The target is a DUF3139 domain-containing protein from Dysgonomonas.

Target sequence: MSNRRNRSTRGIFTLCLIAALLYISYQRFWYTEEEKITMFYEDNRFSFELLKDKISTSSEDEDLRIIDSLKKKLSVRRYWITYDTEDTAIIHLNVDFENYIPPFEYRYCVKGLEESENKEGPTLKKLNDNWGIFR

Starting minibinder sequence: DPLNIIDNILWIIAILLALADGEYILALIALILFIIHNIQWKIIKKKYDKEKEAYDKYYDIIKDGDNIISRKDYEENRKRARKYMDDFYNQ

Predicted complex (target, then binder):
């Protein structure tokens, strides 16, 4: 039989602490990579649209500062533009969260994701008619 | 990695508390879980590092000197870069 209530209480406390550590340690796996990437886009939709607009029309130092700020906010490491004739066709945003999600791209396709799929292969995840996740 | 250090410190504290309580079986179980936790994170980190390096090479092929790329030049570079990534993921 237990000789002391304090030993049983301390044992239960220690077990609860270990259970809490397991919960915290595995919290990062609660959502899949795809779910996290989708949620990040939805939580920051305005910032993604603003970054896309500034990249498309940037020609001044103030715009470049805004682009740099948005890149930091959105964890965009680099971007580039694919042109169709003389106009922007696809804006590529290379994102690296540095939290063990492998790097990927958010792409804004001016003429829709169908055009990107014809040139770039299938979309990993469609976010809307013009935005998608590509690897 | 500050978060990994904090996590490891908390695990060590939990193991020491189990030992202080005289719960040697619980301490052993916690130690095993601690080792498993670190192995899992090392595997995830290794995968992340490999894919990041592969994606950096993909970008190096596409960028071709960090210039704005015309659709024609991009399409040629994209084919080479896609082949590299396909080879990487088929290994």
């Amino acid at each position: 039989m237990s000789n002391r209530r304090n030993r049983s209480t301390r044992g239960i406390f220690t077990l609860c602490l270990i259970a809490a550590l397991l919960y915290i340690s595995y919290q990062r796996f609660w959502y899949t990579e795809e779910e996290k990437i989708t949620m990040f886009y939805e939580d920051n939709r305005f910032s993604f649209e603003l970054l896309k607009d500034k990249i498309s029309t940037s020609s001044e130092d103030e715009d470049l500062r805004i682009i740099d700020s948005l890149k930091k906010k959105l964890s965009v490491r680099r971007y580039w533009i694919t042109y169709d004739t003389e106009d922007t066709a696809i804006i590529h945003l290379n994102v690296d969260f540095e939290n063990y999600i492998p790097p990927f791209e958010y792409r804004y396709c001016v003429k829709g994701l169908e055009e990107s799929e014809n040139k770039e292969g299938p979309t990993l995840k469609k976010l809307n008619d013009n935005w998608g996740i590509f690897r | 990695d500050p978060l990994n250090i904090i996590d490891n410190i908390l695990w060590i504290i939990a193991i020491l508390l189990a030992l202080a309580d005289g719960e040697y079986i619980l301490a052993l179980i916690a130690l095993i879980l601690f080792i498993i936790h670190n192995i899992q994170w090392k595997i995830i980190k290794k995968k992340y590092d490999k894919e990041k390096e592969a994606y950096d090479k993909y970008y190096d092929i596409i960028k071709d000197g960090d210039n704005i790329i015309s659709r024609k030049d991009y399409e040629e570079n994209r084919k080479r870069a896609r082949k590299y990534m396909d080879d990487f993921y088929n290994q």

All structures are computed, and the effect of each change is inferred from a prediction of the interface rather than measured.

The first candidate, Tyr59Lys, gives a predicted loss against the starting design. Tyr59, in the binder's second helix, rests against target Arg78, Trp80, Asn94 and Glu105. The lysine variant cannot be placed reliably on the target, so its contacts are unknown, though a flexible, charged chain is plausibly a poor substitute for the ring.

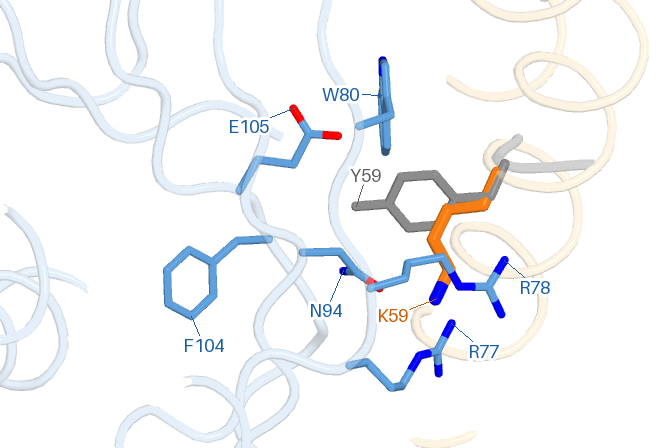
Tyr59Lys laid onto the earlier pose, with the old side chain gray, the new one orange and target residues, including Arg78, Trp80 and Asn94, blue. Each close-up shows one of several predicted models, with close polar atoms joined by dashes; the description keeps to bonds found in a majority of the models.

Asp7Ile produces a large predicted gain. Asp7, in the binder's first helix, forms a salt bridge with target Arg28, whereas isoleucine lies against target Ile24. This stretch of target helix is largely hydrophobic and probably suits a branched nonpolar side chain. Binder Leu17 also picks up a contact with target Phe13. The change is carried forward.

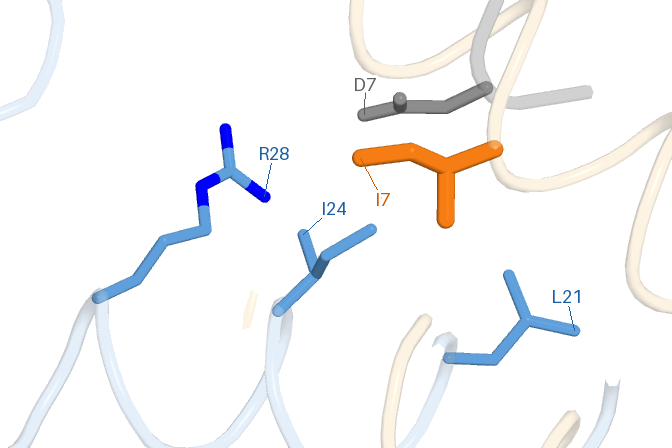
Asp7Ile beside target Leu21, Ile24 and Arg28.

Tyr48Trp brings a predicted loss against the best design so far. The second-helix tyrosine hydrogen-bonds to target Asp96 and fits along the target loop from Asn99 to Pro103. Tryptophan meets Glu98, Tyr100 and Ile101 of that loop but lacks the hydrogen bond, and the binder shifts, suggesting that the larger ring fits less well.

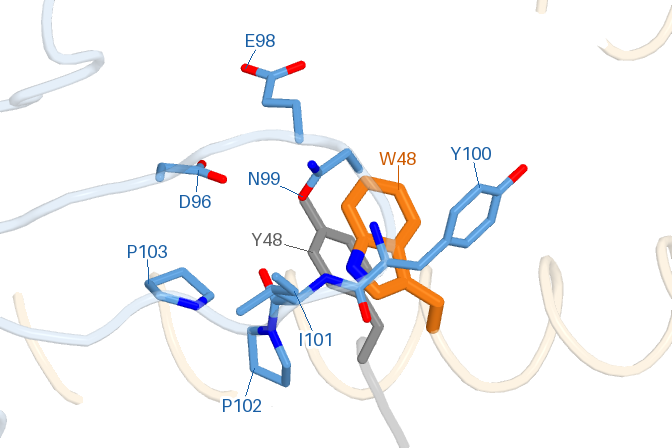
Tyr48Trp with target Asp96 and the loop from Glu98 to Pro103.

Glu51Ile + Asn67Gly yields a predicted gain, and both changes are kept. In the second helix, Ile51 retains contact with target Pro102 but gives up a salt bridge to target Arg135. In the binder's strand, Asn67 has no stable partner, while Gly67 forms backbone hydrogen bonds with target Tyr79 and Ile81 in a shifted pose. Glycine may let the two strands pair more closely, but neither change is tested alone.

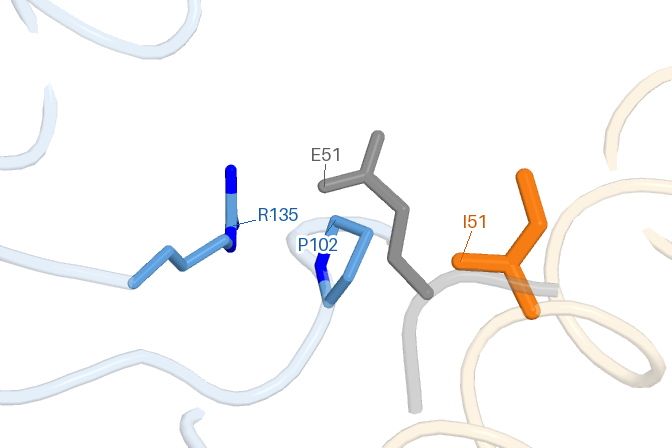
Glu51Ile near target Pro102 and Arg135.

With Gln40Ile, the result is a predicted gain, and this candidate becomes the best design so far. Gln40, in the second helix, touches and hydrogen-bonds to target Tyr26, whereas isoleucine only grazes target Phe29. A nonpolar residue may suit these aromatic surroundings, but the local contacts do not readily explain the gain.

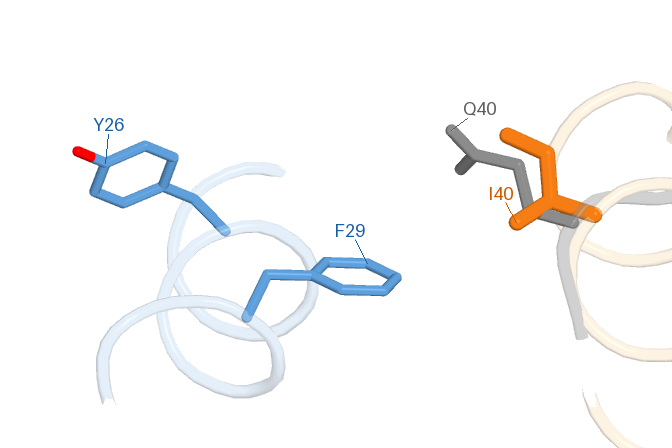
Gln40Ile with target Tyr26 and Phe29.

Asn4Gln + Asp66Tyr leads to a predicted loss. Gln4 preserves the first helix's hydrogen bond to target Arg28. Asp66, in the loop before the binder's strand, forms a salt bridge with target Lys71 and a hydrogen bond to the backbone of target Tyr79, while tyrosine finds no lasting contact. That points to position 66, although the pair does not isolate it.

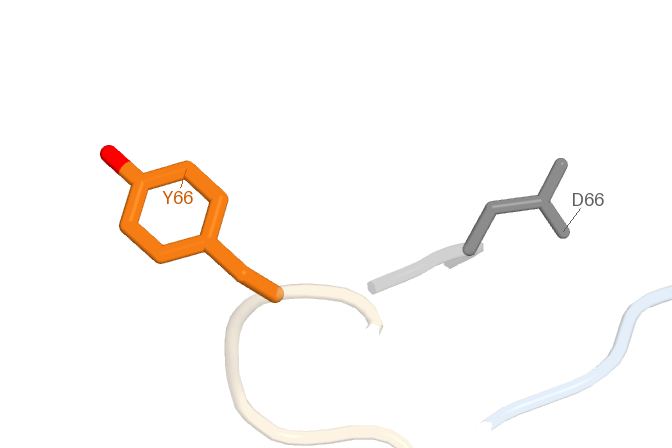
Asp66Tyr, with the old binder laid onto the new pose and no target residue near enough to draw.

Lys63Gln + Arg71Tyr leaves the prediction essentially unchanged and is not retained. In the binder's loop, Gln63 keeps the backbone hydrogen bond to target Arg78 and the contact with target Trp80. In the third helix, Tyr71 trades target Thr82 for Lys119 but stays paired with the backbone of target Tyr83. The surviving backbone bonds may explain the tolerance.

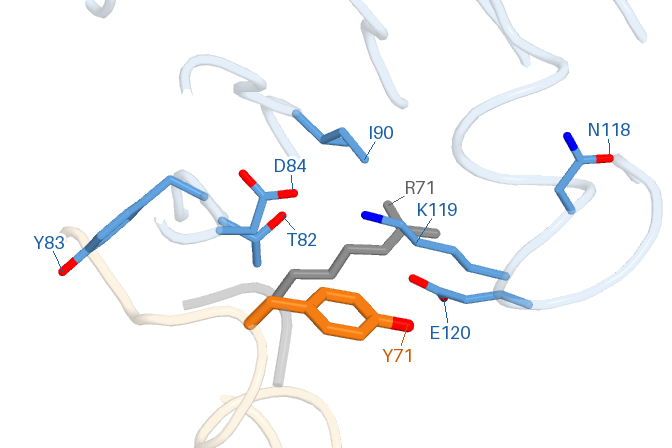
Arg71Tyr among target Thr82, Tyr83, Asp84 and Lys119.

Asp21Glu gives neither a predicted gain nor a loss, so aspartate stays. At this first-helix position both acids lie against target Arg10. Glutamate replaces the salt bridge to that arginine with a hydrogen bond to target Thr14, and one polar interaction may compensate for the other.

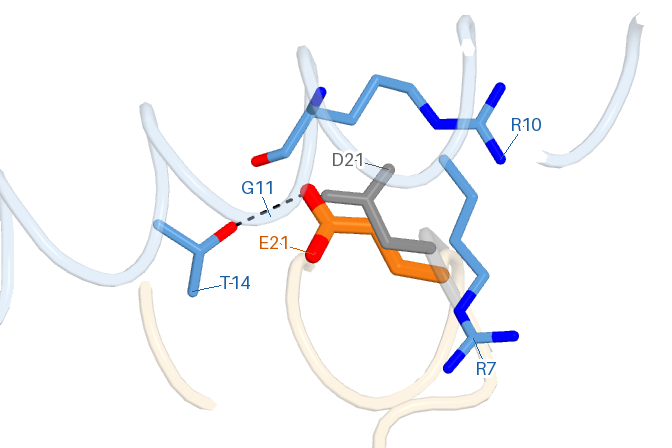
Asp21Glu alongside target Arg7, Arg10, Gly11 and Thr14.

Arg82Lys is predicted to be neutral and is set aside. Arg82, in the binder's third helix, only brushes the target loop from Glu120 to Pro122, and lysine makes no consistent contact. The swap conserves charge at a position that appears to contribute little.

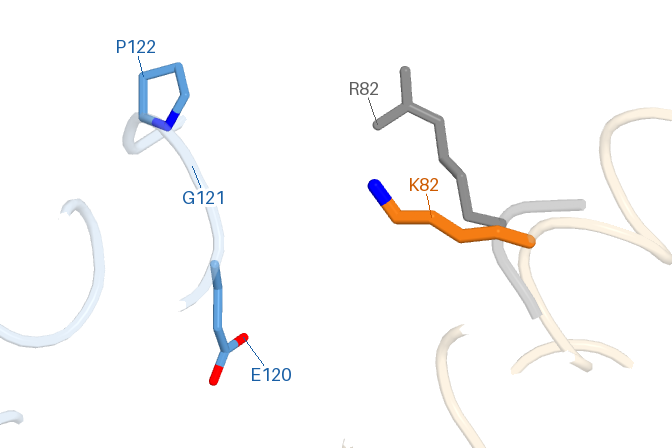
Arg82Lys with target Glu120, Gly121 and Pro122.

Tyr74Ser causes a large predicted loss. From the third helix, Tyr74 covers Trp80, Thr82 and His92 on the target's strands and hydrogen-bonds to target Arg107. Serine holds none of these contacts. It retains a hydroxyl, but probably lacks both the reach to use it and the ring surface needed to cover this patch.

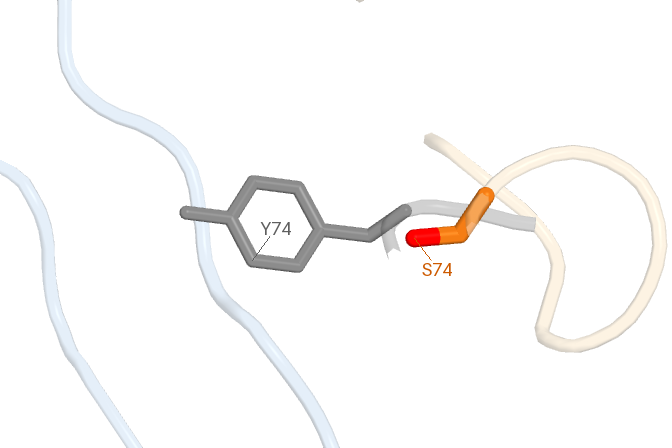
Tyr74Ser, with the old binder superimposed on the new pose and no target residue within drawing range.

For Asp21Ile, the outcome is a predicted loss. Isoleucine still touches target Arg10 but cannot form aspartate's salt bridge. Since glutamate is tolerated without that bridge, the position seems to favor an acidic or hydrogen-bonding side chain more than one particular ion pair.

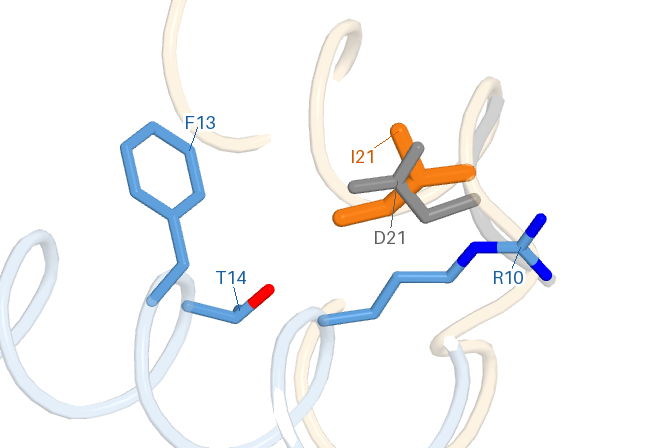
Asp21Ile near target Arg10, Phe13 and Thr14, with the old binder laid onto the new pose.

Ala20Thr + Tyr48Phe registers a predicted loss. In the first helix, Thr20 adds a hydrogen bond to target Arg10, which alanine scarcely reaches. Phe48 stays against target Tyr100 and Ile101 but exchanges Glu98 for Pro102. Elsewhere, binder Asp1 and Asn4 lose hydrogen bonds to target Tyr100 and Arg28, respectively. This pair alone cannot show which change is responsible.

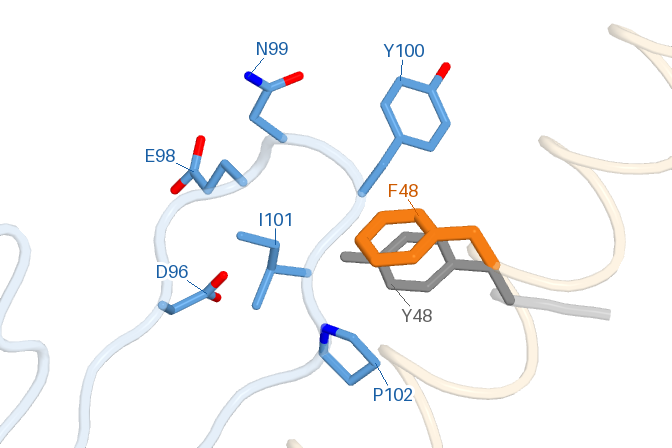
Tyr48Phe, from the paired change, beside target Glu98, Tyr100, Ile101 and Pro102.

Trp41Val results in a predicted loss. Trp41, in the second helix, spans two parts of the target, the helix bearing Arg28 and Phe29 and the loop bearing Tyr100. Valine makes only glancing contact with Arg28 and Tyr100, and is presumably too small to fill the space between them.

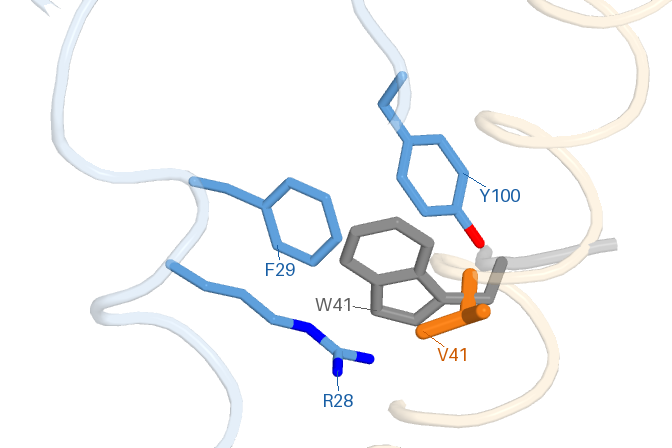
Trp41Val with target Arg28, Phe29 and Tyr100.

Asp66Trp incurs a large predicted loss. Tryptophan leans on target Tyr79 but forfeits the hydrogen bond to its backbone, the salt bridge to target Lys71 and the contact with target Arg78. Consistent with the earlier tyrosine variant, this single change suggests that a small acid suits this basic patch better than a bulky ring.

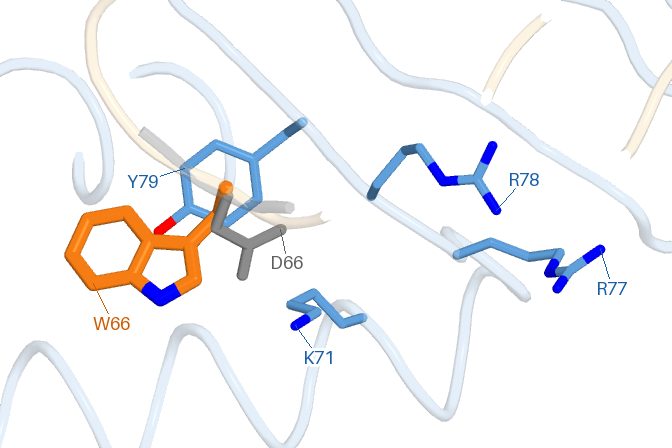
Asp66Trp near target Lys71, Arg77, Arg78 and Tyr79.

Lys63Gly + Arg71Thr is predicted to be about level with the best design so far and is not adopted. Gly63 loses contact with target Trp80 but keeps its backbone hydrogen bond to target Arg78. Thr71 preserves the backbone pairing with target Tyr83, adds a hydrogen bond to that backbone, and meets target Asp84 and Glu120. Again, the main chain appears to matter more than the side chains.

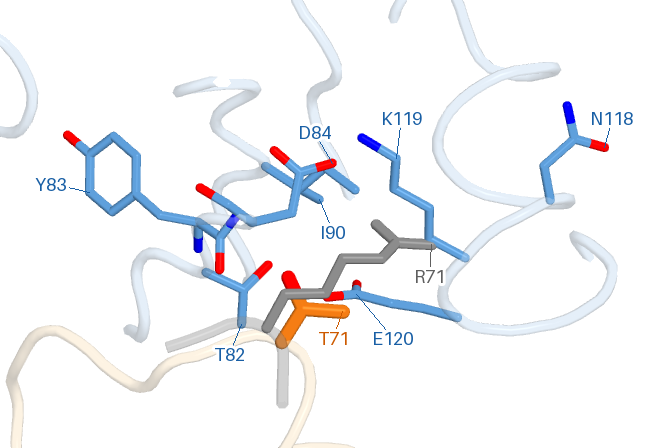
Arg71Thr among target Thr82, Tyr83, Asp84 and Glu120.

Tyr59Arg produces a large predicted loss. In the best design so far, Tyr59 nestles against target Trp80, Asn94, Pro103 and Phe104, and its backbone hydrogen-bonds to target Arg78. Arginine abandons these contacts and lies beside target Arg77. Lost ring packing and repulsion between like charges are likely causes, and could also account for the lysine result.

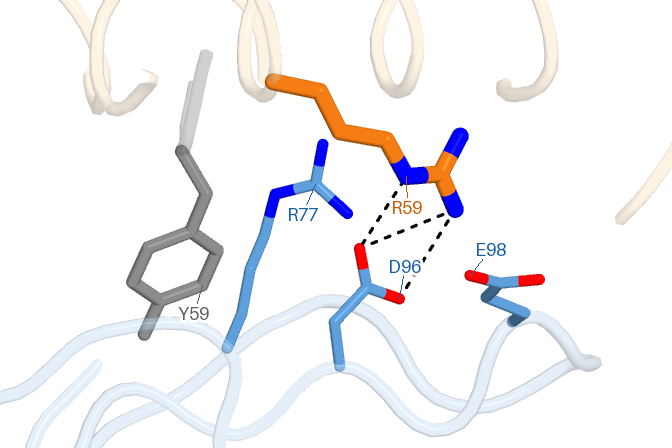
Tyr59Arg with target Arg77, Asp96 and Glu98, the old binder overlaid on the new pose.

From Lys52Arg + Tyr59Met comes a large predicted loss. In the second helix, Arg52 keeps the salt bridge to target Asp96 and remains near target Arg77, but leaves target Pro103. Met59 still reaches target Arg78, Trp80 and Asn94, yet misses Pro103 and Phe104. Reduced coverage of those two residues may matter, though the effects of the two changes cannot be separated.

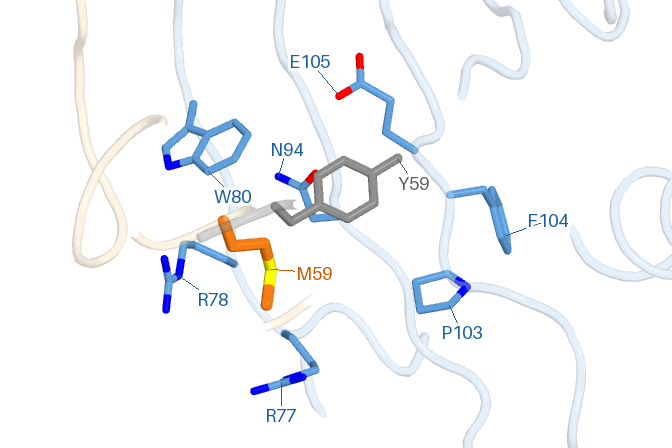
Tyr59Met amid target Arg78, Trp80, Asn94, Pro103 and Phe104.

Trp41Tyr + Lys63Pro shows a large predicted loss. Tyr41 merely skims target Arg28 and Phe29 and no longer reaches target Tyr100. Pro63 loses the backbone hydrogen bond to target Arg78 that lysine, glutamine and glycine all maintain, perhaps because proline constrains the loop. Either change, or both, could be responsible.

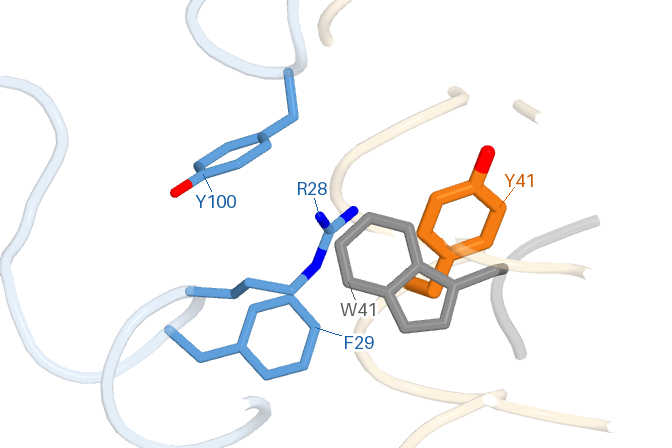
Trp41Tyr beside target Arg28, Phe29 and Tyr100.

Tyr48Phe on its own gives a predicted loss, so it is unfavorable even without Ala20Thr. The ring again keeps target Tyr100 and Ile101 while moving from Glu98 to Pro102, and binder Leu3 and Ile7 lose contact with target Arg28. The hydroxyl may help seat the ring against this polar loop, but it makes no steady hydrogen bond to the target in the best design so far, so the explanation is uncertain.

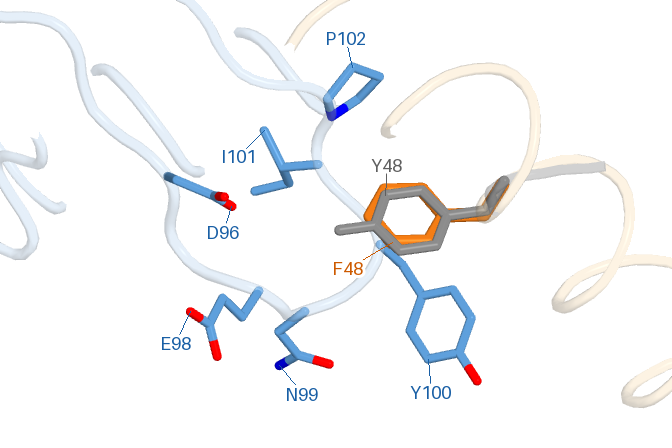
Tyr48Phe alone, with target Asp96 and the loop from Glu98 to Pro102.

The best design overall carries Asp7Ile + Gln40Ile + Glu51Ile + Asn67Gly. It shows a large predicted gain over the starting design, and its interface is modelled with confidence.

Final sequence: DPLNIIINILWIIAILLALADGEYILALIALILFIIHNIIWKIIKKKYDKIKEAYDKYYDIIKDGDGIISRKDYEENRKRARKYMDDFYNQ

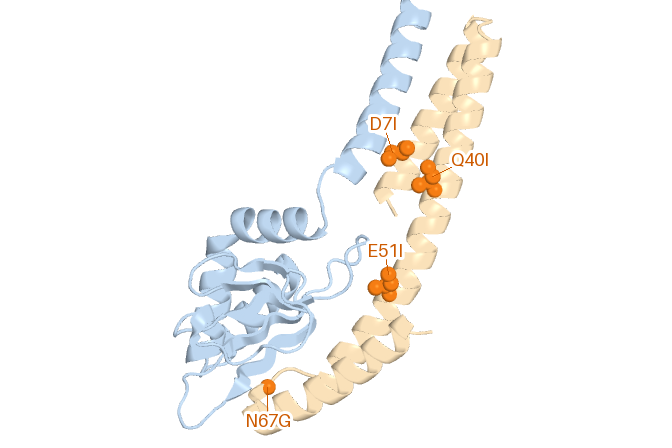
The final complex, with the target pale blue, the binder pale orange and side chains that differ from the start as orange spheres.

The predictions favor a binder that engages the target's helix, loop and strands together. Along the target helix, they favor nonpolar side chains, notably binder Ile7 against target Ile24, next to the contacts of binder Leu10 and Trp11. An acid suits binder position 21, near target Arg10, and isoleucine is preferred to glutamine at position 40. Aromatic binder residues appear to carry much of the interface: Trp41 between the target's helix and loop, Tyr48 on that loop, and Tyr59 and Tyr74 around target Trp80. At the target strand from Tyr79 to Tyr83, the favored arrangement is backbone pairing through binder Gly67, Ile69 and Arg71, with binder Asp66 reaching target Lys71. The evidence for Gly67 is shared with Ile51.

Binder positions 63, 71 and 82 tolerate some variation. The predictions argue against shrinking Trp41 or Tyr74, exchanging Tyr48 for phenylalanine or tryptophan, placing a positive charge at 59, or replacing the acids at 21 and 66 with hydrophobic bulk. Methionine at 59 and proline at 63, each seen only in a paired change, also warrant caution.